# Fitting a nanobody to the strands and helix end of a SpoVG protein

An exposed protein surface asks a binder to solve two chemical problems at once: cover greasy side chains, and offer partners to the polar groups that lose their water in the process. The site here, on a SpoVG family protein from an unclassified Hydrogenobaculum, mixed both kinds of chemistry. Charged and nonpolar residues shared a patch of strands, beside a leucine-rich helix and its short tail.

The target sequence, possibly one domain of the protein: MNVYIEKFYSFEVDYRNYRVLGYVDVKLENAVRLKYIKVLQNKLDNSVFLQMPTCKDSKKPFFELLDQNITEYIKQNVLKMLSENL

The starting nanobody: QVQLVESGGGVVQTGDSLMLSCTVSGHISGVSIMGWFRQTPRKQREFVAAIRRFLPMTIYGNSVKGRFTVSRDNAKNMVYLRMNSLKPEDTAVYFCAVRRSGTGRFRELSGVSYWGQGTQVTVSS

The predicted pose of the binder on its target:
């Protein structure tokens, strides 16, 4: 599956239980655009994870990435971009 | 508005160590990168070191790599520069710098959002 990172929006905010590192847009198979995937950091171990956009009321995600390889690919490319912007 | 106040500068001898501190205060939400530049008379500001606020990513200028260490204490909103094996060539005014938003790389002057007033470091031979 072809995954293309279209845009990363760098914005870092410290919240009580987690940190926001930014937002990412991706294109899958040149056919589906997933927008505003949130890039988060766990404050206990500093690990990075993704959160799909959620419904405001139910907090359920509008969509899920079922293939963990896609999730890992997105994370590694975001970390690379964060390093390169130094 | 973000305020940066440097401290720890002074006069030292070749081979000495020195630690600079910078207090970052004000509206710091969104600040993503913190670091140090330096300037000698008749030259543009030179990048020294930078660290990401929430990730352990650092970068160093070629002339200080292996001798200087940038670090931070997010609980105190402090960024530090430990300078070891100082040489006369390290004599400069050292500026704390941060990025809240912007384009380009932090190590380039256009990537900096706020500057401190600077602290003098003088290394005698």

Numbering runs sequentially along each chain and follows no antibody scheme. All structures and outcomes below reflect how a structure prediction model saw the interface, and none was measured in a lab.

In the starting model, the nanobody's CDR1 loop lay against the target's Glu12, CDR2 spanned the strands and helix, and CDR3 met the tail at Asn85 and Leu86. Each step made one replacement in the current lead and was compared with it.

## Step 1: F106V

F106V, in CDR3, was predicted to diminish binding. The binder's Phe106 had rested against the target's Leu86 and made backbone hydrogen bonds with Asn85 and Leu86, whereas valine only grazed them. Binder Leu55 and Arg105 picked up contacts, but the small, branched side chain probably held the tail less well than the ring had.

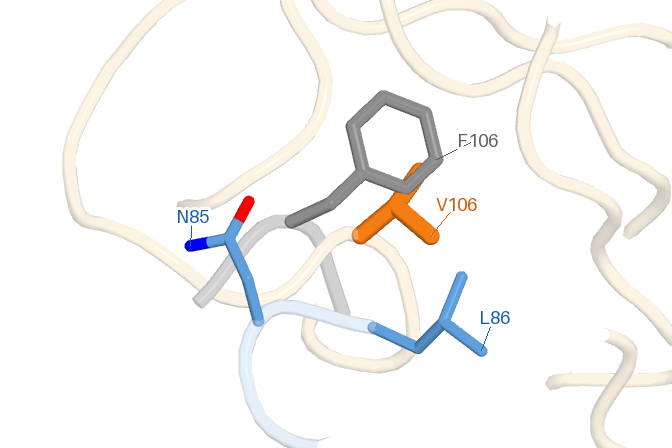
F106V beside target Asn85 and Leu86, with the old side chain in gray, the new one in orange and target residues in blue. Only one of the repeated predictions is pictured each time, with dashes for its possible hydrogen bonds; the text goes by what most predictions agree on, which may be fewer bonds.

## Step 2: V31W

With V31W in CDR1, predicted affinity fell. Valine had only skimmed the target's Glu12, and the much larger tryptophan did no more. Binder Arg52 even gained a hydrogen bond to target Asn85, so the contacts leave the decline unexplained.

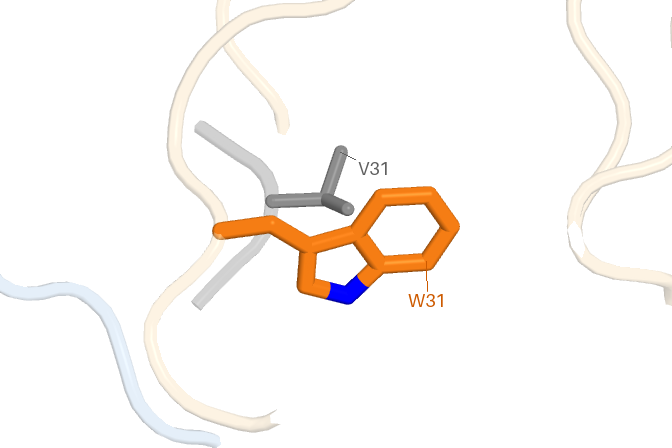
V31W, with no target residue near enough to be drawn.

## Step 3: S32K

The CDR1 replacement S32K came out far behind in the prediction. Serine had sat against the target's Glu12, and with lysine the model could not place the binder reliably. A positive charge beside a glutamate looks attractive on paper, but there may have been no room for so long a side chain.

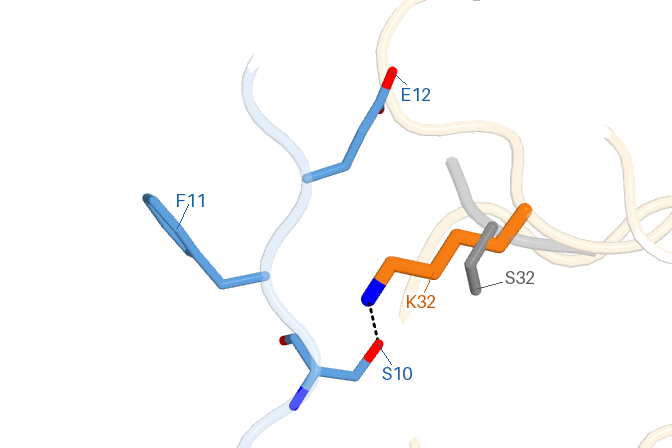
S32K with target Ser10, Phe11 and Glu12.

## Step 4: I33L

I33L, also in CDR1, was inferior by the score. Isoleucine had leaned on the target's Leu86, while the leucine variant yielded no trustworthy binding geometry. These isomers are similarly greasy but branch at different carbons, which suggests that shape mattered here.

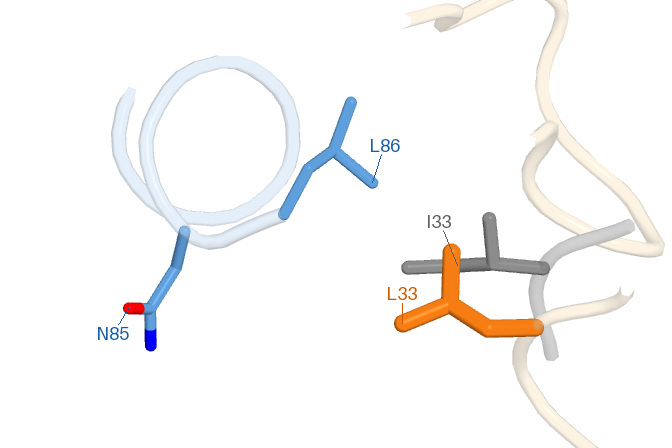
I33L near target Asn85 and Leu86.

## Step 5: I59V

Predicted binding was essentially unchanged by I59V in CDR2. Valine kept isoleucine's contact with the target's Leu86, so the extra carbon appeared dispensable. With no gain, the current lead kept Ile59.

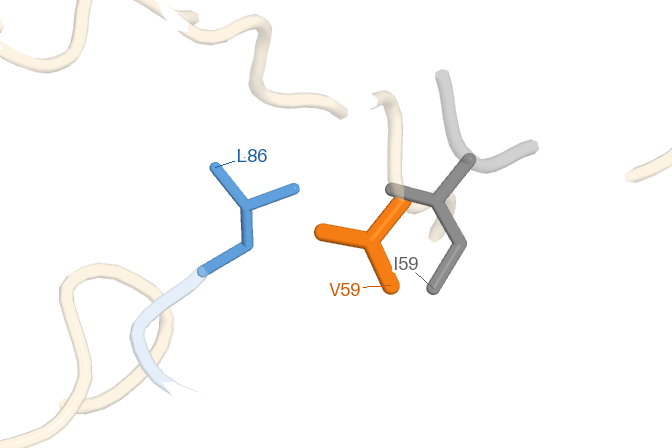
I59V next to target Leu86.

## Step 6: R105I

R105I, in CDR3, finished about level in the prediction and was not kept. Arginine had brushed the target's Glu84, Asn85 and Leu86, and isoleucine stayed similarly peripheral. Binder Ser101, Gly102 and Arg107 found new contacts while Phe106 lost its backbone bond to target Leu86, changes that may have offset each other.

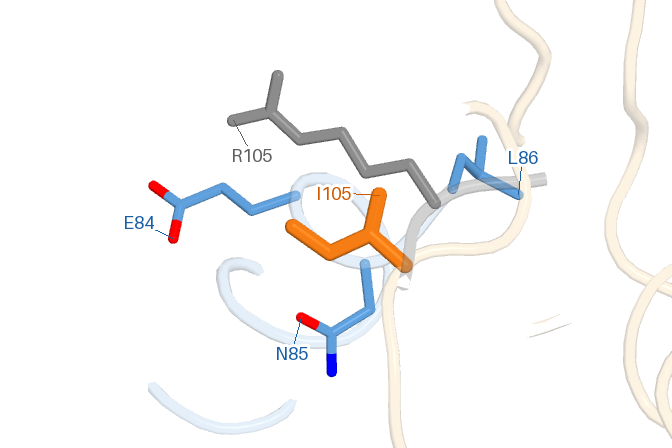
R105I alongside target Glu84, Asn85 and Leu86.

## Step 7: F54H

F54H in CDR2 left predicted affinity about where it was. Phenylalanine had lain across the target's Glu12, Val13, Asp14, Arg19 and Leu21, with a backbone hydrogen bond to Gln41. Histidine retained only the Arg19 contact and the Gln41 bond. Elsewhere, binder Gly30 and Arg52 lost their polar links to Glu12, and Phe106 its bond to Asn85. The contacts do not explain why so much loss cost so little. Phe54 stayed.

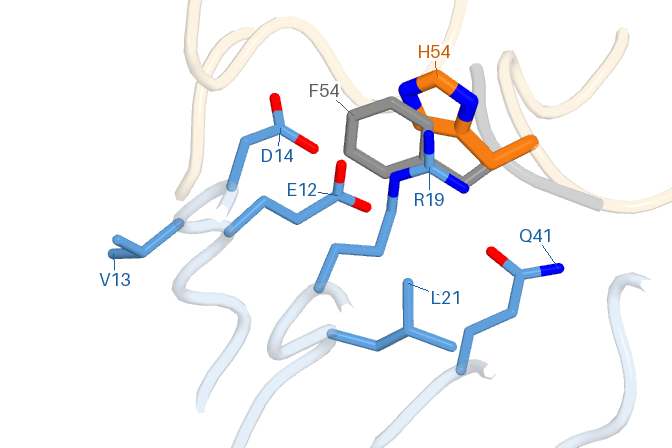
F54H among target Glu12, Val13, Asp14, Arg19, Leu21 and Gln41.

## Step 8: S29Y

The CDR1 replacement S29Y made no clear difference to the score. Serine had hardly reached the target's Glu12 and Val13, whereas tyrosine lay against Phe11 and Val13 and hydrogen-bonded to Tyr15. Binder Arg52 also shifted its contacts. A richer interface on paper brought no predicted advantage, and the current lead stood.

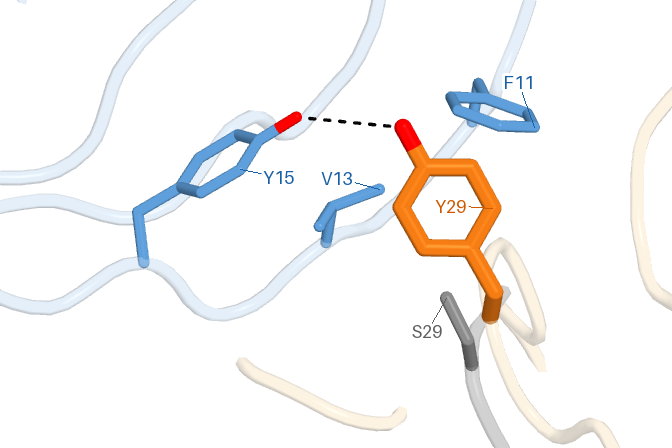
S29Y with target Phe11, Val13 and Tyr15.

## Step 9: F54L

With F54L, the design was predicted to bind worse. Leucine still touched the target's Glu12 and Asp14, but gave up Val13 and Leu21, and its backbone bond went to Arg19 instead of Gln41. Binder Leu55 took over contact with Leu21. Since histidine had been tolerated, a flat ring may suit this surface better than a branched aliphatic group.

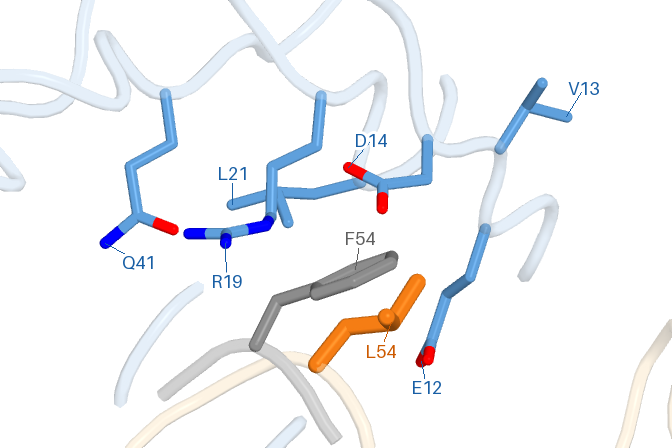
F54L among target Glu12, Val13, Asp14, Arg19, Leu21 and Gln41.

## Step 10: R107V

Predicted affinity dropped with R107V in CDR3. Arginine had nestled against the target's Leu86 and bonded to it backbone to backbone, while valine made only glancing contact. Neighboring Phe106 also lost its backbone bonds to the tail. A side chain can influence main-chain pairing, and valine plausibly disturbed the local shape of the loop.

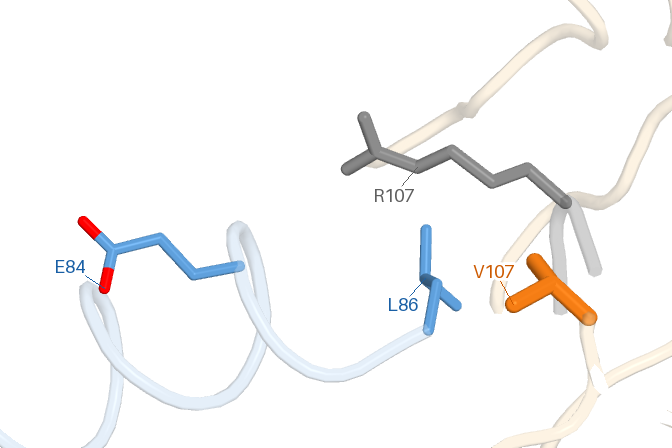
R107V near target Glu84 and Leu86.

## Step 11: M57R

M57R, in CDR2, was predicted to diminish binding sharply. Methionine had covered Leu79, Leu82 and Ser83 on the target's helix, and with arginine the model settled on no dependable arrangement. Pressing a charge against leucines would cost hydration with little in return, a likely source of the penalty.

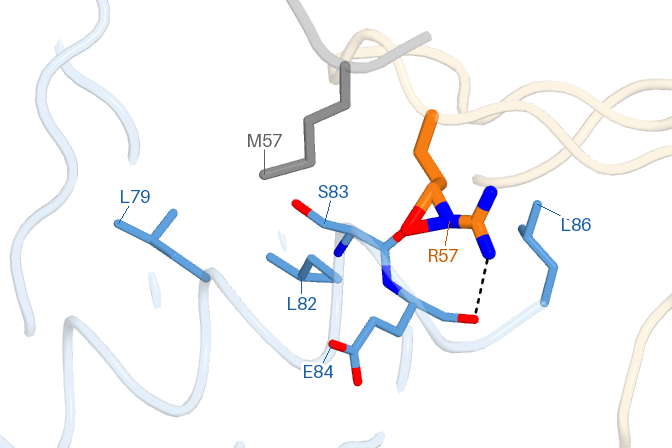
M57R with target Leu79, Leu82, Ser83, Glu84 and Leu86.

## Step 12: M57I

M57I also came out behind in the prediction, though less severely. Isoleucine kept the target's Leu82 and Ser83 but no longer reached Leu79, while binder Arg105 gained contact with Leu86. Being nonpolar was apparently not enough, and a short side chain branched near the backbone may fit this helix face poorly.

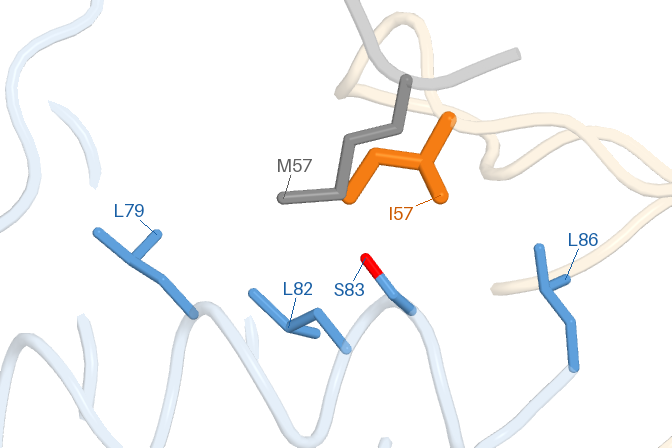
M57I against target Leu79, Leu82, Ser83 and Leu86.

## Step 13: R52K

The CDR2 replacement R52K was inferior by the score. Arginine had tied the site together, forming a salt bridge with the target's Glu12, hydrogen-bonding to the Leu82 backbone and lying against Leu82 and Leu86. Lysine left the binder's placement uncertain. It preserves the charge, but probably could not match the reach and spread of hydrogen bond donors in a guanidinium group.

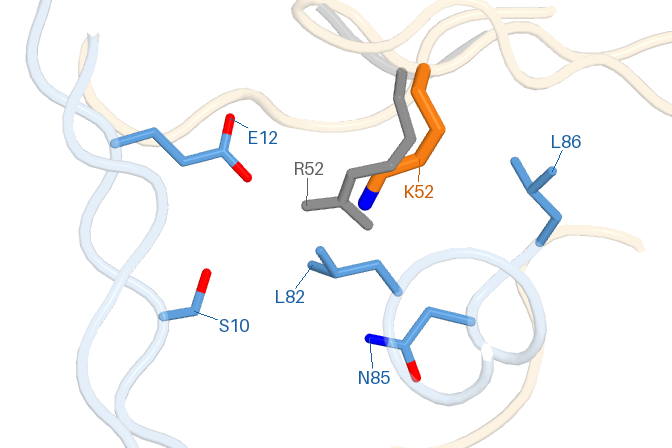
R52K amid target Ser10, Glu12, Leu82, Asn85 and Leu86.

## Step 14: S29D

S29D was predicted to boost binding, and became the current lead. Where serine had only skirted the target's Glu12 and Val13, aspartate settled against Val13. No salt bridge appeared, and tyrosine had reached Val13 without benefit, so this contact alone does not explain the gain. Aspartate may have favored a useful CDR1 conformation.

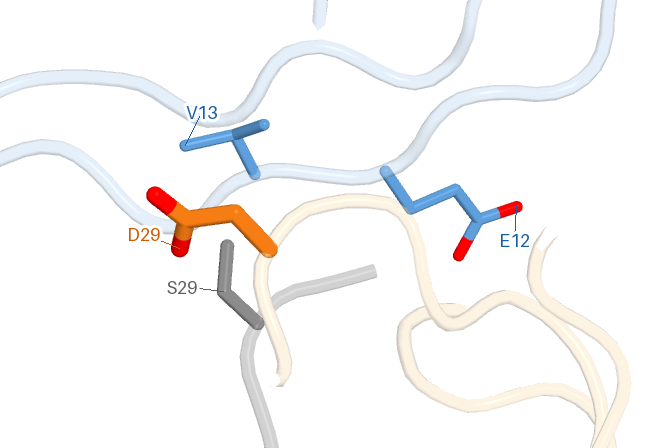
S29D beside target Glu12 and Val13.

## Step 15: S32G

Predicted affinity rose with S32G, which joined Asp29 in the current lead. Serine had by then been hydrogen-bonding to the target's Ser10 as well as touching Glu12, and glycine kept only a faint contact with Glu12. However, binder Leu55 reached target Leu79 and Ser101 reached Phe11, while Arg52 let go of Leu86. Together with the lysine result, this suggests a tight spot where removing the side chain let other residues settle in.

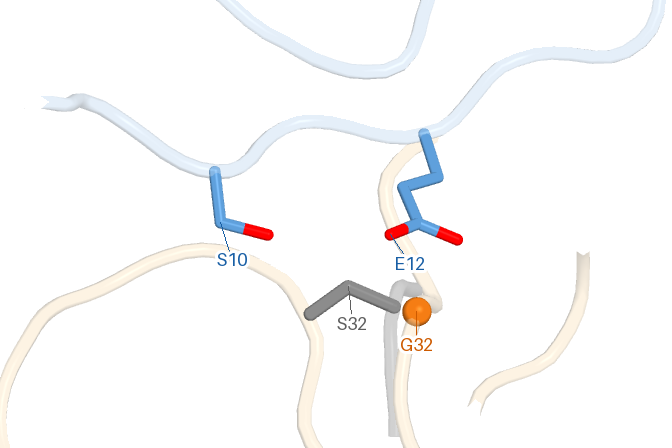
S32G with target Ser10 and Glu12.

## Step 16: M57Y

M57Y came out ahead in the prediction and was carried forward with S29D/S32G. Tyrosine lay against the target's Leu82 and Ser83, giving up methionine's contact with Leu79. Binder Arg52 gained a bond to the Asn85 backbone and lost one to Ser10, while the Ser101 contact with Phe11 and the Phe106 bond to Asn85 disappeared. Isoleucine had touched the same helix residues and fallen behind, albeit in an earlier background, so the benefit may lie in the broad ring.

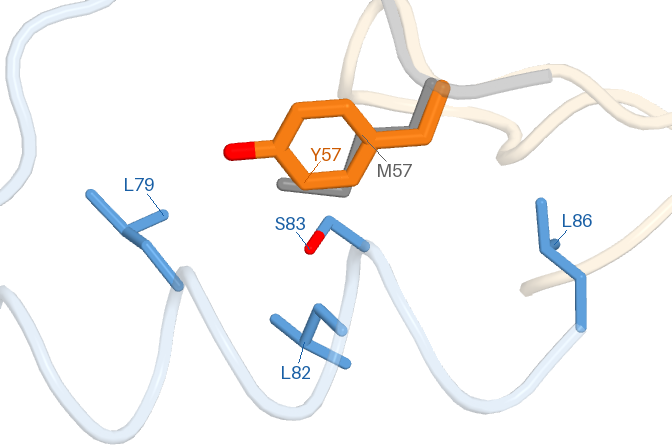
M57Y against target Leu79, Leu82, Ser83 and Leu86.

## Step 17: Y57Q

Y57Q was predicted to bind worse than the current lead. Glutamine hydrogen-bonded to the target backbone at Leu79 and Ser83 and still touched Ser83, but left Leu82. Binder Arg52 lost its bond to Asn85, and Arg105 its contact with Leu86. Exposed hydrogen bonds compete with water, and these probably could not repay the lost nonpolar cover.

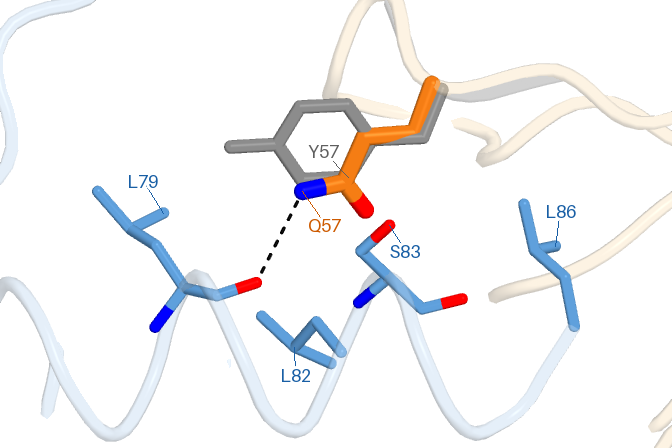
Y57Q with target Leu79, Leu82, Ser83 and Leu86.

## Step 18: E108D

Predicted binding held steady with E108D in CDR3. Neither acid made lasting contact with the target, so shortening the side chain had little to disrupt, although binder Arg105 slipped off target Leu86. The current lead kept Glu108.

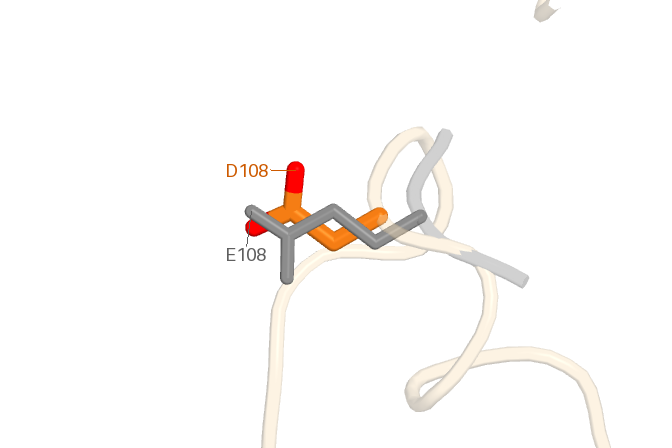
E108D, with no target residue within drawing range.

## Step 19: G30N

With G30N in CDR1, predicted affinity fell steeply. Glycine had paired its backbone with that of the target's Glu12, whereas asparagine only grazed Glu12 and Val13. Binder Asp29 left Val13 and bonded to the Asp14 backbone, Phe54 lost Val13 and Leu21, and Ser101 gained contacts with Phe11 and Glu12. Glycine's small size or backbone freedom was probably needed for the original close approach.

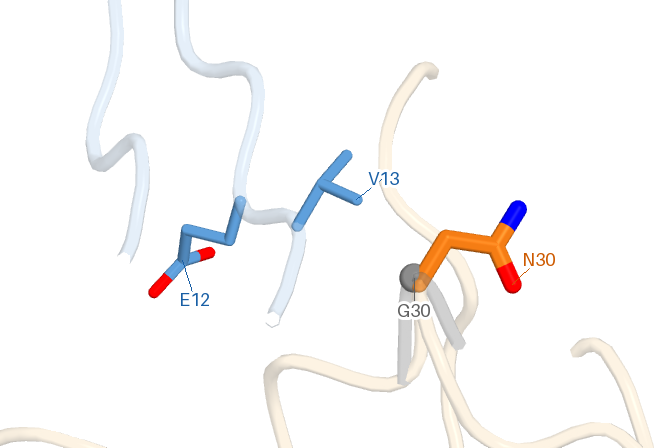
G30N near target Glu12 and Val13, with the old binder superimposed on the new pose.

## The resulting nanobody

The best design overall was S29D/S32G/M57Y, from step 16. It was predicted to bind far better than the starting nanobody, and its interface was modelled with confidence.

Its sequence: QVQLVESGGGVVQTGDSLMLSCTVSGHIDGVGIMGWFRQTPRKQREFVAAIRRFLPYTIYGNSVKGRFTVSRDNAKNMVYLRMNSLKPEDTAVYFCAVRRSGTGRFRELSGVSYWGQGTQVTVSS

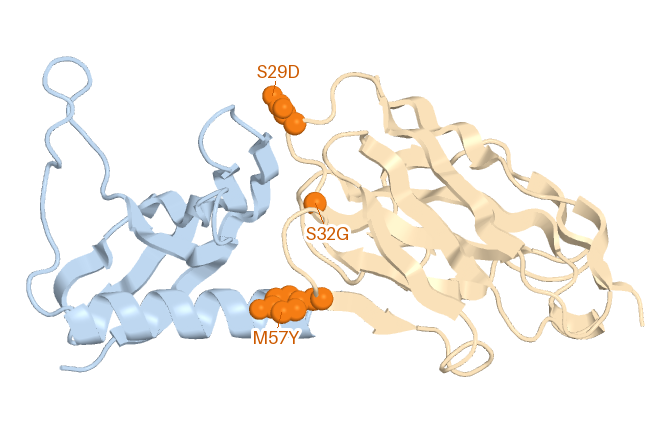
The whole final complex, with the target in pale blue, the binder in pale orange and side chains that differ from the start as orange spheres.

## What this target wants from a binder

Along the strands, the predictions favored a compact CDR1, with Asp29 against the target's Val13, Gly30 paired with the Glu12 backbone, and glycine at position 32. In CDR2 they favored arginine at 52, linking target Glu12 to the backbone of Leu82 and Asn85, and a ring at 54, where phenylalanine covered the strands and histidine scored similarly.

On the helix, the preferred arrangement put binder Tyr57 over target Leu82 and Ser83, with the untested Leu55 covering Leu79 and Leu82. Target Leu86 was met by binder Ile33, Ile59 and Arg105, the latter two tolerating valine and isoleucine respectively. Phe106 and Arg107 were not among the final model's main contacts, but valine at either position had lowered predicted affinity in the starting design.

The predictions argued most strongly against asparagine at binder position 30, lysine at 32 and arginine at 57. They also disfavored tryptophan at 31, leucine at 54, isoleucine or glutamine at 57, and the seemingly conservative I33L and R52K. Overall, they favored fitting shapes and room for a close backbone approach over simply adding contacts.